Side-chain changes in a nanobody against a Bacteroides fragilis acyltransferase

The starting design was a 115-residue nanobody (VHH), modelled with all three CDR loops against a patch of loop and strand on an acyltransferase from Bacteroides fragilis. All structures and shifts in binding described here were predicted by computation, and none was confirmed by measurement.

Target sequence: MFSHLITIGNNVTITHSTLIAHDASTKRPLGYSKVGKITIGDDVFIGHGSIILGNTSIGNKVIIGAGSVVCKNIPENSVACGNPIRIICTYDEYIKKNKTLLQNSPVSNILFSQKSSKDKEEQAGLLLNKWGYDL

Starting design: EVQLVESGGGLVQTGDSLRLSCAASGSISVFYYMAWFRQAPGKQRELVARVDYNDDIDYADFAKVRFTISRDTAKQTVYLQMSSLRPEDTAVYYCAVYYNSRDYWGQGTQVTVSS

The predicted pose of the binder on its target:
Amino acid sequence: MFSHLITIGNNVTITHSTLIAHDASTKRPLGYSKVGKITIGDDVFIGHGSIILGNTSIGNKVIIGAGSVVCKNIPENSVACGNPIRIICTYDEYIKKNKTLLQNSPVSNILFSQKSSKDKEEQAGLLLNKWGYDL
Amino acid sequence: EVQLVESGGGLVQTGDSLRLSCAASGSISVFYYMAWFRQAPGKQRELVARVDYNDDIDYADFAKVRFTISRDTAKQTVYLQMSSLRPEDTAVYYCAVYYNSRDYWGQGTQVTVSS
Repeated sequence: MFSHLITIGNNVTITHSTLIAHDASTKRPLGYSKVGKITIGDDVFIGHGSIILGNTSIGNKVIIGAGSVVCKNIPENSVACGNPIRIICTYDEYIKKNKTLLQNSPVSNILFSQKSSKDKEEQAGLLLNKWGYDL
Repeated sequence: EVQLVESGGGLVQTGDSLRLSCAASGSISVFYYMAWFRQAPGKQRELVARVDYNDDIDYADFAKVRFTISRDTAKQTVYLQMSSLRPEDTAVYYCAVYYNSRDYWGQGTQVTVSS
């Protein structure tokens, strides 16, 4: 719990993920734990079940895919995933692609908390081997 | 932003080896790729070698056997090891890095290979 080594910018979403600024793997053999800063910029989304290691920085406008291990710095404007982490495309390319798909894909404009059983059945019926979009 | 400083160029003889270095400095600490390009007099600038964030390497056909790109991320430095140099390798060699949809270029270093 080394939160003083963690800096997080604005508009950051972290979904059930772990930030590890303290690493005790060297404690028993060397008498000291490893520690490293974690810096996360603005407009970052970190997907479910990811692990962010110490001594790493994540730039602005970054999306980290679910189940990723961020073991090295991530440049701004990136979409990355994997263990070890790899860049898949730019953030701008990802958003551009999804804007196009949004125009041509199923869209629900009813908040989940307000969906009826019928609304849910209609949404599910439109999602046949494809992504959709939900308000 | 970023400044790139090439070094290691010079005059060498056919068959010699030469190692080029390019150090990146400034506010940008990680790049989508780092690369070497070259431009001979009267010719278009051409890719020599590139290493991306994922450590995937792309070589021009003329460079695949004789040249090796590598990098030291701690020093923000990319290298080009050139072997079995030929007169046709004579060119200005440019370091380039790519970040946020933009290329940044060094000033270039002259490599001259004599017969």

Residues are numbered sequentially along each chain, not by an antibody scheme. In the binder's CDR1, V30 rested against target N73 and P75. Binder Y32 lay against target P75 and T90, with hydrogen bonds to S78 and to the backbone of E76 and N77. In CDR2, Y53 covered target K72, N73, P75 and I87, N54 hydrogen-bonded to the backbone of target I87, and D56 formed a salt bridge with target R86. In CDR3, Y99 leaned on target P75 and E76, while N100 hydrogen-bonded to target E76 and N77. Each design was made from and compared with the baseline, meaning the best design up to that point.

Design 1. N54I, in CDR2, was expected to reduce affinity greatly. The asparagine had rested against target R86 and hydrogen-bonded to the backbone of target I87. With isoleucine, the binder could not be placed reliably on the target. Isoleucine is of similar size, but its side chain cannot form hydrogen bonds, so the loss of that link to the target strand was a plausible cause. The starting design remained the baseline.

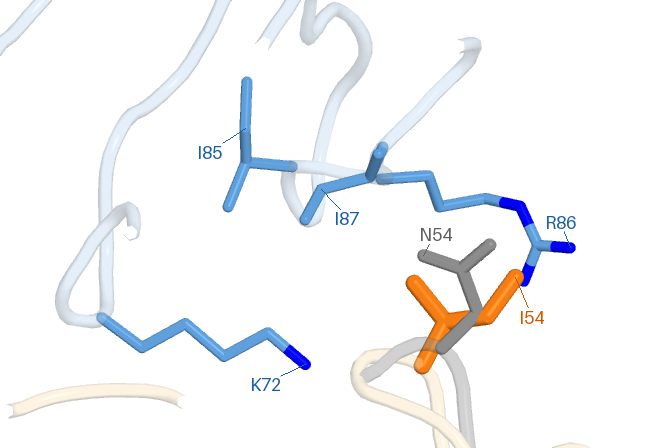
N54I laid onto the earlier pose, with the old side chain in gray, the new one in orange and target K72, I85, R86 and I87 in blue. Here and below, any dashes link polar atoms that lie close in one sampled model; only those that persist from model to model count as bonds in the text.

Design 2. S29T, Y53K and S101A, one change in each CDR, were together expected to reduce affinity sharply. Binder S29 and S101 had only grazed target N73 and N77, respectively. Binder Y53 had lain across target K72, N73, P75 and I87, with hydrogen bonds to the N73 backbone and from its own backbone to K72. No dependable binding arrangement emerged. Trading that ring for a positive charge near target K72 seemed the likeliest cause, although the changes were not separated. None was kept.

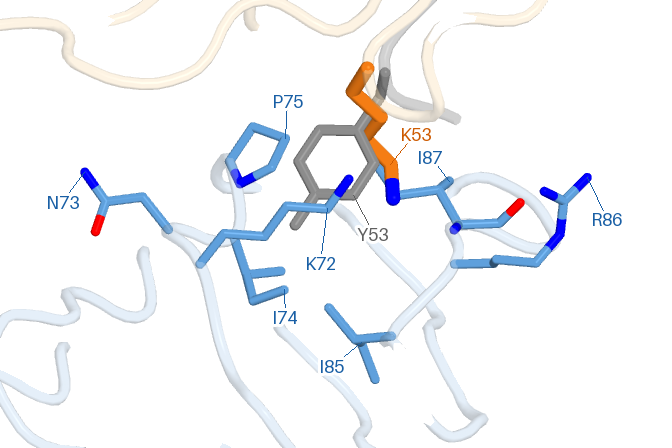
Y53K overlaid on the earlier pose, near target K72, N73, P75 and I87.

Design 3. With Y32I in CDR1, a large reduction in affinity was expected. The tyrosine had combined contact with target P75 and T90 with hydrogen bonds to S78 and the backbone of E76 and N77. The variant's position on the target was uncertain. Isoleucine offers nonpolar surface without a flat ring or a polar group, which suggested that hydrophobic contact alone was insufficient here. The change was dropped.

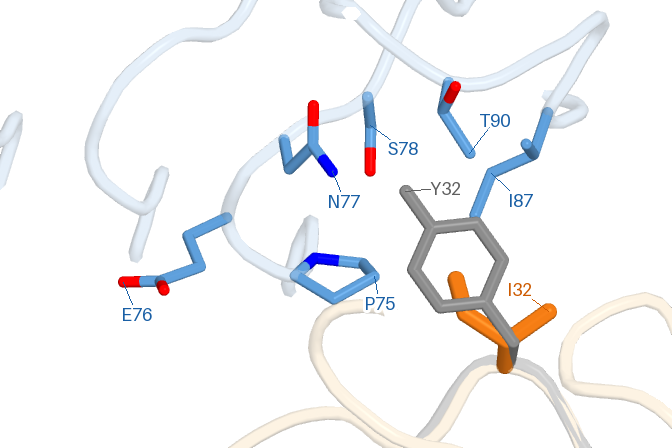
Y32I superimposed on the earlier pose, with target P75, E76, N77, S78 and T90.

Design 4. The combination of Y53N, N54Y and N100V was expected to reduce affinity by a wide margin. It removed the CDR2 ring that covered target P75 and I87, the neighbouring amide that bonded to the I87 backbone, and the CDR3 amide that bonded to target E76 and N77. Any of these losses could have mattered, and there was no trustworthy model of the complex to distinguish them. The baseline stood.

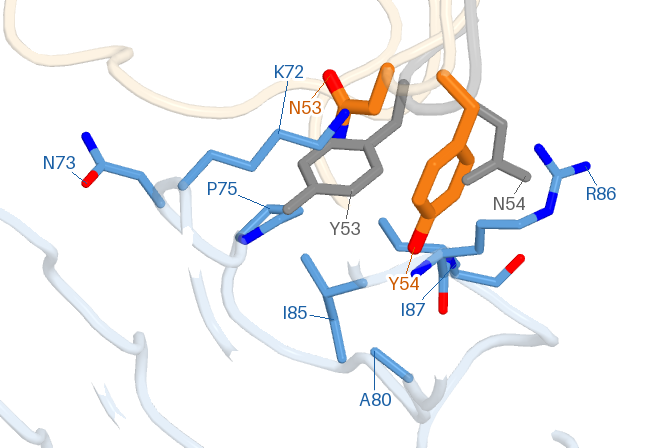
Y53N and N54Y laid onto the earlier pose, beside target K72, N73, P75, R86 and I87.

Design 5. Y53D on its own was expected to reduce affinity greatly. An aspartate might in principle pair with target K72, but no convincing bound arrangement was found. Its short, charged side chain probably could not replace the ring's cover of nonpolar target P75 and I87, and it would be costly to shield from water. Tyrosine was retained.

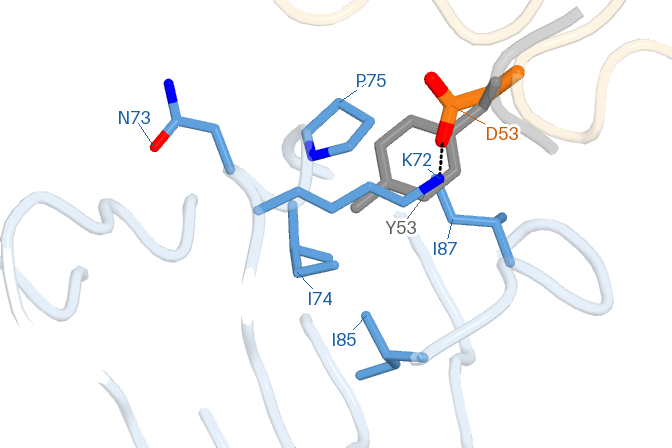
Y53D with target K72, N73, I74, P75, I85 and I87.

Design 6. I28V, Y32H and Y99H were together expected to enhance affinity. Binder position 28 made no lasting target contact before or after. H32 kept the contact with target P75 and the hydrogen bonds to S78 and the N77 backbone. It now met I87 in place of T90, and the bond to the E76 backbone was no longer evident. In CDR3, H99 stayed against target E76 but left P75. Histidine may have suited this loop as a smaller ring that can still hydrogen-bond, but the contacts did not clearly explain the gain, and no single change could be credited. All three entered the baseline.

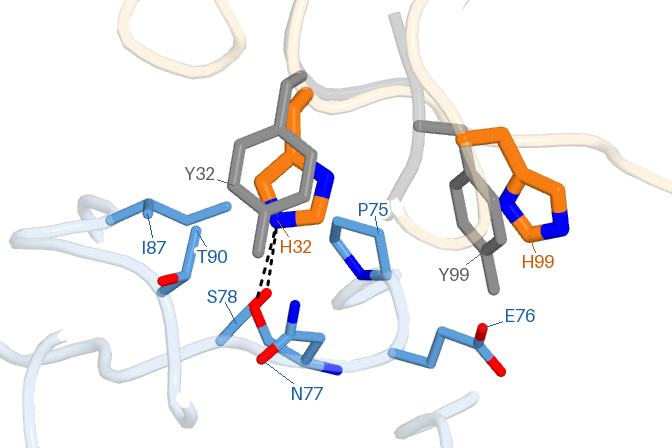
Y32H and Y99H beside target P75, E76, N77, S78, I87 and T90.

Design 7. For N100S, in CDR3, the expectation was enhanced affinity. In the baseline, N100 merely rested against target E76, without the hydrogen bonds it had made at the start. Serine kept that contact, hydrogen-bonded to E76 and used its backbone to bond to target N77. Elsewhere, binder Y53 lost its close packing with target N73. The shorter polar side chain probably let CDR3 fit the target loop more comfortably. S100 was carried forward.

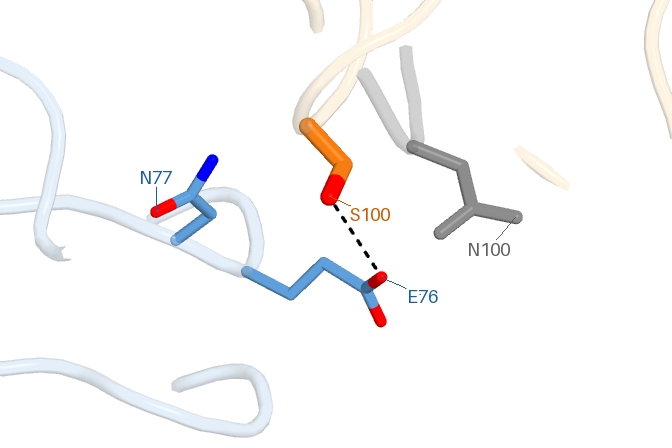
N100S next to target E76 and N77.

Design 8. Y53M was expected to reduce affinity steeply. The baseline tyrosine lay against target K72, P75 and I87 and hydrogen-bonded to the N73 backbone, whereas the methionine variant had no well-defined placement. Methionine is large and hydrophobic, but it is flexible and lacks both ring and hydroxyl. The site therefore appeared to need tyrosine's shape, its hydrogen bonding or both. The baseline was unchanged.

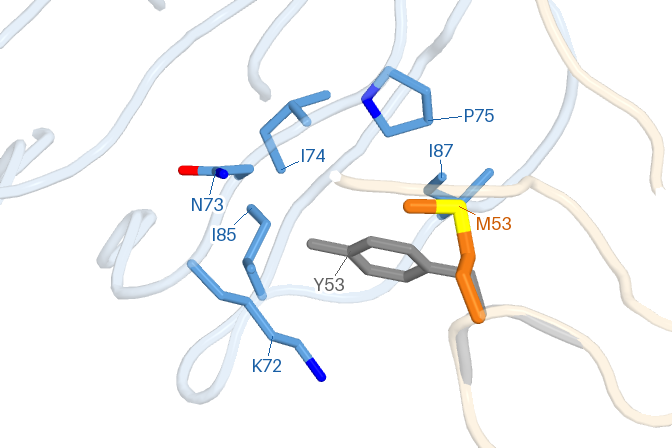
Y53M overlaid on the earlier pose, among target K72, N73, P75 and I87.

Design 9. Pairing Y53R with S101L was expected to bring a large reduction in affinity. Binder S101 had only brushed target N77, while Y53 had spanned target K72, P75 and I87. The new complex could not be modelled with confidence. Arginine has a flat end group, but its positive charge may have been unwelcome near target K72. Given the single changes at position 53, loss of the tyrosine was the stronger suspect, though the leucine could have contributed. Neither change was kept.

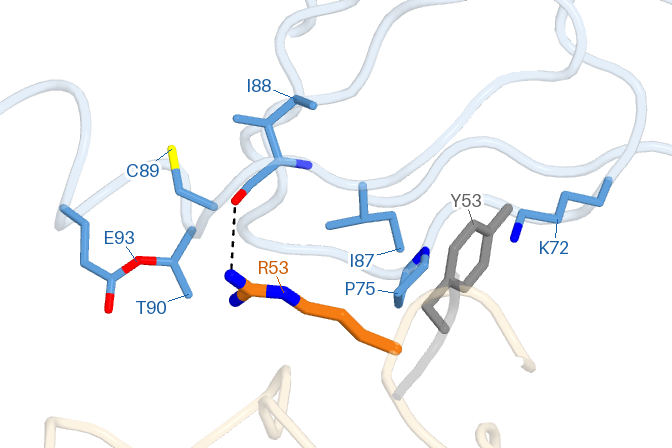
Y53R with target K72, P75, I87, T90 and E93.

Design 10. F31W, in CDR1, was expected to leave affinity about the same. Both rings made only glancing contact with target P75. Nearby, binder Y53 regained its packing with target N73, and binder H32 lost an apparently intermittent hydrogen bond to the target E76 backbone. Position 31 seemed too peripheral for a larger ring to add useful contact. The baseline kept F31.

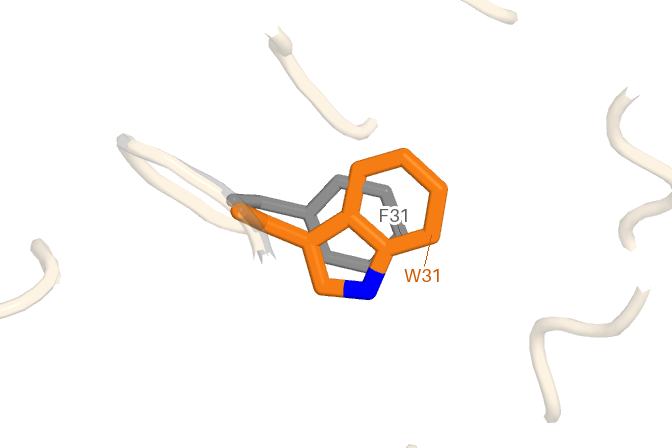
F31W, with no target residue close enough to be drawn.

Design 11. V30N and N54Y together were expected to reduce affinity severely. Binder V30 had supplied a small nonpolar surface against target N73 and P75, and binder N54 had lain beside target R86 while bonding to the I87 backbone. The variant could not be positioned reliably. Asparagine may have been too polar against the proline, and tyrosine too long to reproduce the backbone bond, but their effects could not be told apart. Both were discarded.

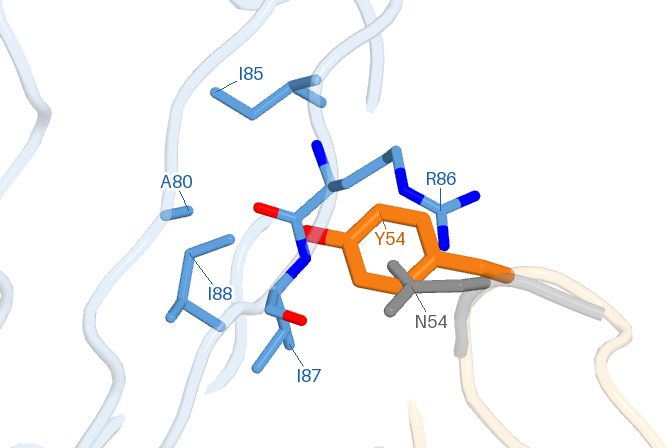
N54Y superimposed on the earlier pose, near target A80, I85, R86, I87 and I88.

Design 12. Two CDR3 changes, Y98R and S101T, were expected to enhance affinity. Neither tyrosine nor arginine at position 98 held a persistent target contact. T101 skimmed target N77, as serine had, and also just reached target D92. Binder S100 exchanged its bond to target E76 and its backbone bond to N77 for a side-chain bond to N77. These small shifts did not account well for the gain. An adjusted loop shape was possible, as was longer-range attraction between the arginine and acidic target residues. The pair joined the baseline.

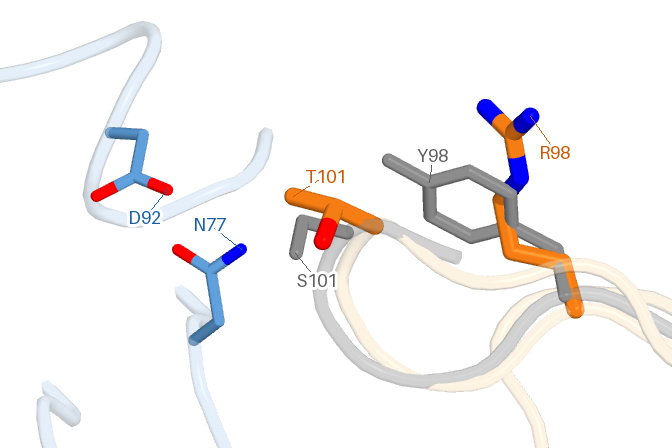
S101T and Y98R, shown with target N77 and D92.

Design 13. With Y53Q and N54V, affinity was expected to be greatly reduced. In the baseline, these two CDR2 residues together contacted target K72, N73, P75, R86 and I87, and bonded to the backbone of N73 and I87. No credible placement was obtained for the variant. Glutamine is polar but lacks the broad ring, and valine cannot make asparagine's side-chain hydrogen bond, so both changes may have hurt. Neither was adopted.

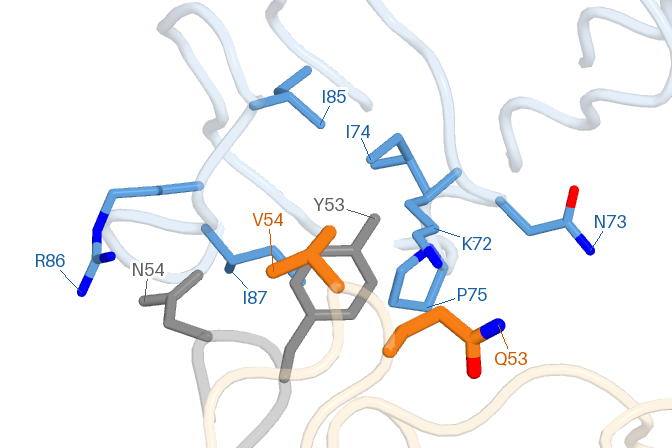
Y53Q and N54V beside target K72, N73, P75, R86 and I87.

Design 14. H32D, R98Y and H99Y were expected to reduce affinity sharply as a set. Binder H32 had touched target P75 and bonded to S78 and the N77 backbone, H99 had rested on target E76, and R98 had no stable partner. How the variant would sit was unresolved. Both tyrosines had been accommodated in the starting design, which pointed to the aspartate without isolating it. That change removed a ring and brought negative charge near target E76. The baseline held.

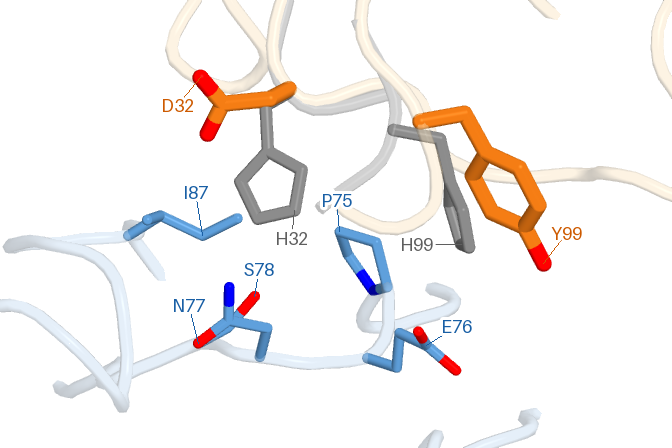
H32D and H99Y laid onto the earlier pose, with target P75, E76, N77, S78 and I87.

Design 15. For V30S, S100N and T101D, a large reduction in affinity was expected. S30 kept valine's contacts with target N73 and P75 and added a bond to the N73 backbone. N100 bonded to target E76 as well as N77, D101 bonded to N77, and binder S29 gained a bond to target S57. However, D101 placed its negative charge close to target D92, where threonine had been neutral, and binder H99 lost contact with target E76. Charge repulsion and the cost of stripping water from polar groups may have outweighed the added hydrogen bonds, though no change was tested alone. All three were dropped.

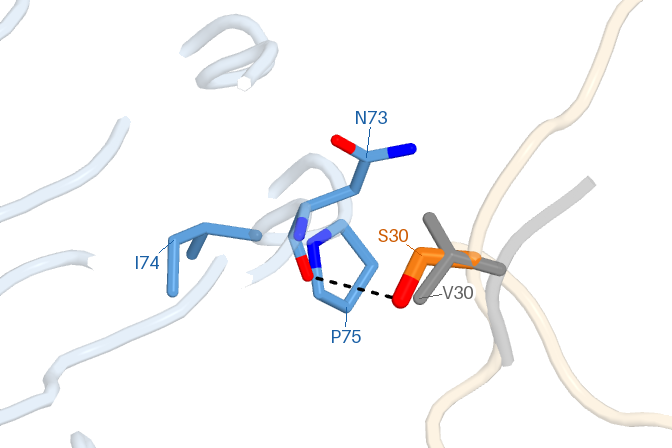
V30S next to target N73, I74 and P75.

The best design overall was design 12, which carried I28V, Y32H, Y98R, Y99H, N100S and S101T. Together these changes were expected to enhance affinity greatly over the start, and the interface was predicted with moderate confidence.

Final design: EVQLVESGGGLVQTGDSLRLSCAASGSVSVFHYMAWFRQAPGKQRELVARVDYNDDIDYADFAKVRFTISRDTAKQTVYLQMSSLRPEDTAVYYCAVRHSTRDYWGQGTQVTVSS

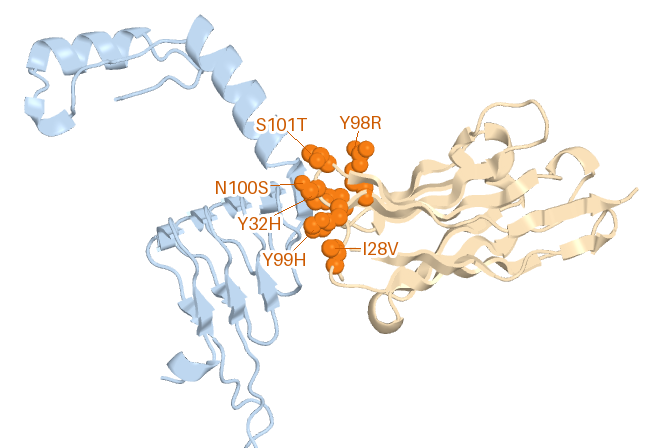
The whole final complex, with the target in pale blue, the binder in pale orange and the side chains that differ from the start as orange spheres.

Against this target, the predictions favored a binder that covered P75 and I87 while hydrogen-bonding to the surrounding backbone. In CDR2, that meant tyrosine at 53, lying across target K72, N73, P75 and I87, and asparagine at 54, bonded to the I87 backbone. Binder D56 paired with target R86, although it was never varied. In CDR1, position 32 suited a ring able to hydrogen-bond to target S78 and the N77 backbone, with valine at 30 resting against target P75. In CDR3, a small polar serine was favored at 100, beside target E76 and N77. Binder V28, H32, R98, H99 and T101 were favored only as parts of combined changes.

The predictions argued against replacing binder Y53, even with another large hydrophobic residue, and against aliphatic side chains at 32 or 54. Less directly, they disfavored negative charge at binder 32 near target E76 and at binder 101 near target D92. A larger ring at peripheral position 31 brought no expected benefit, and additional hydrogen bonds did not guarantee higher predicted affinity.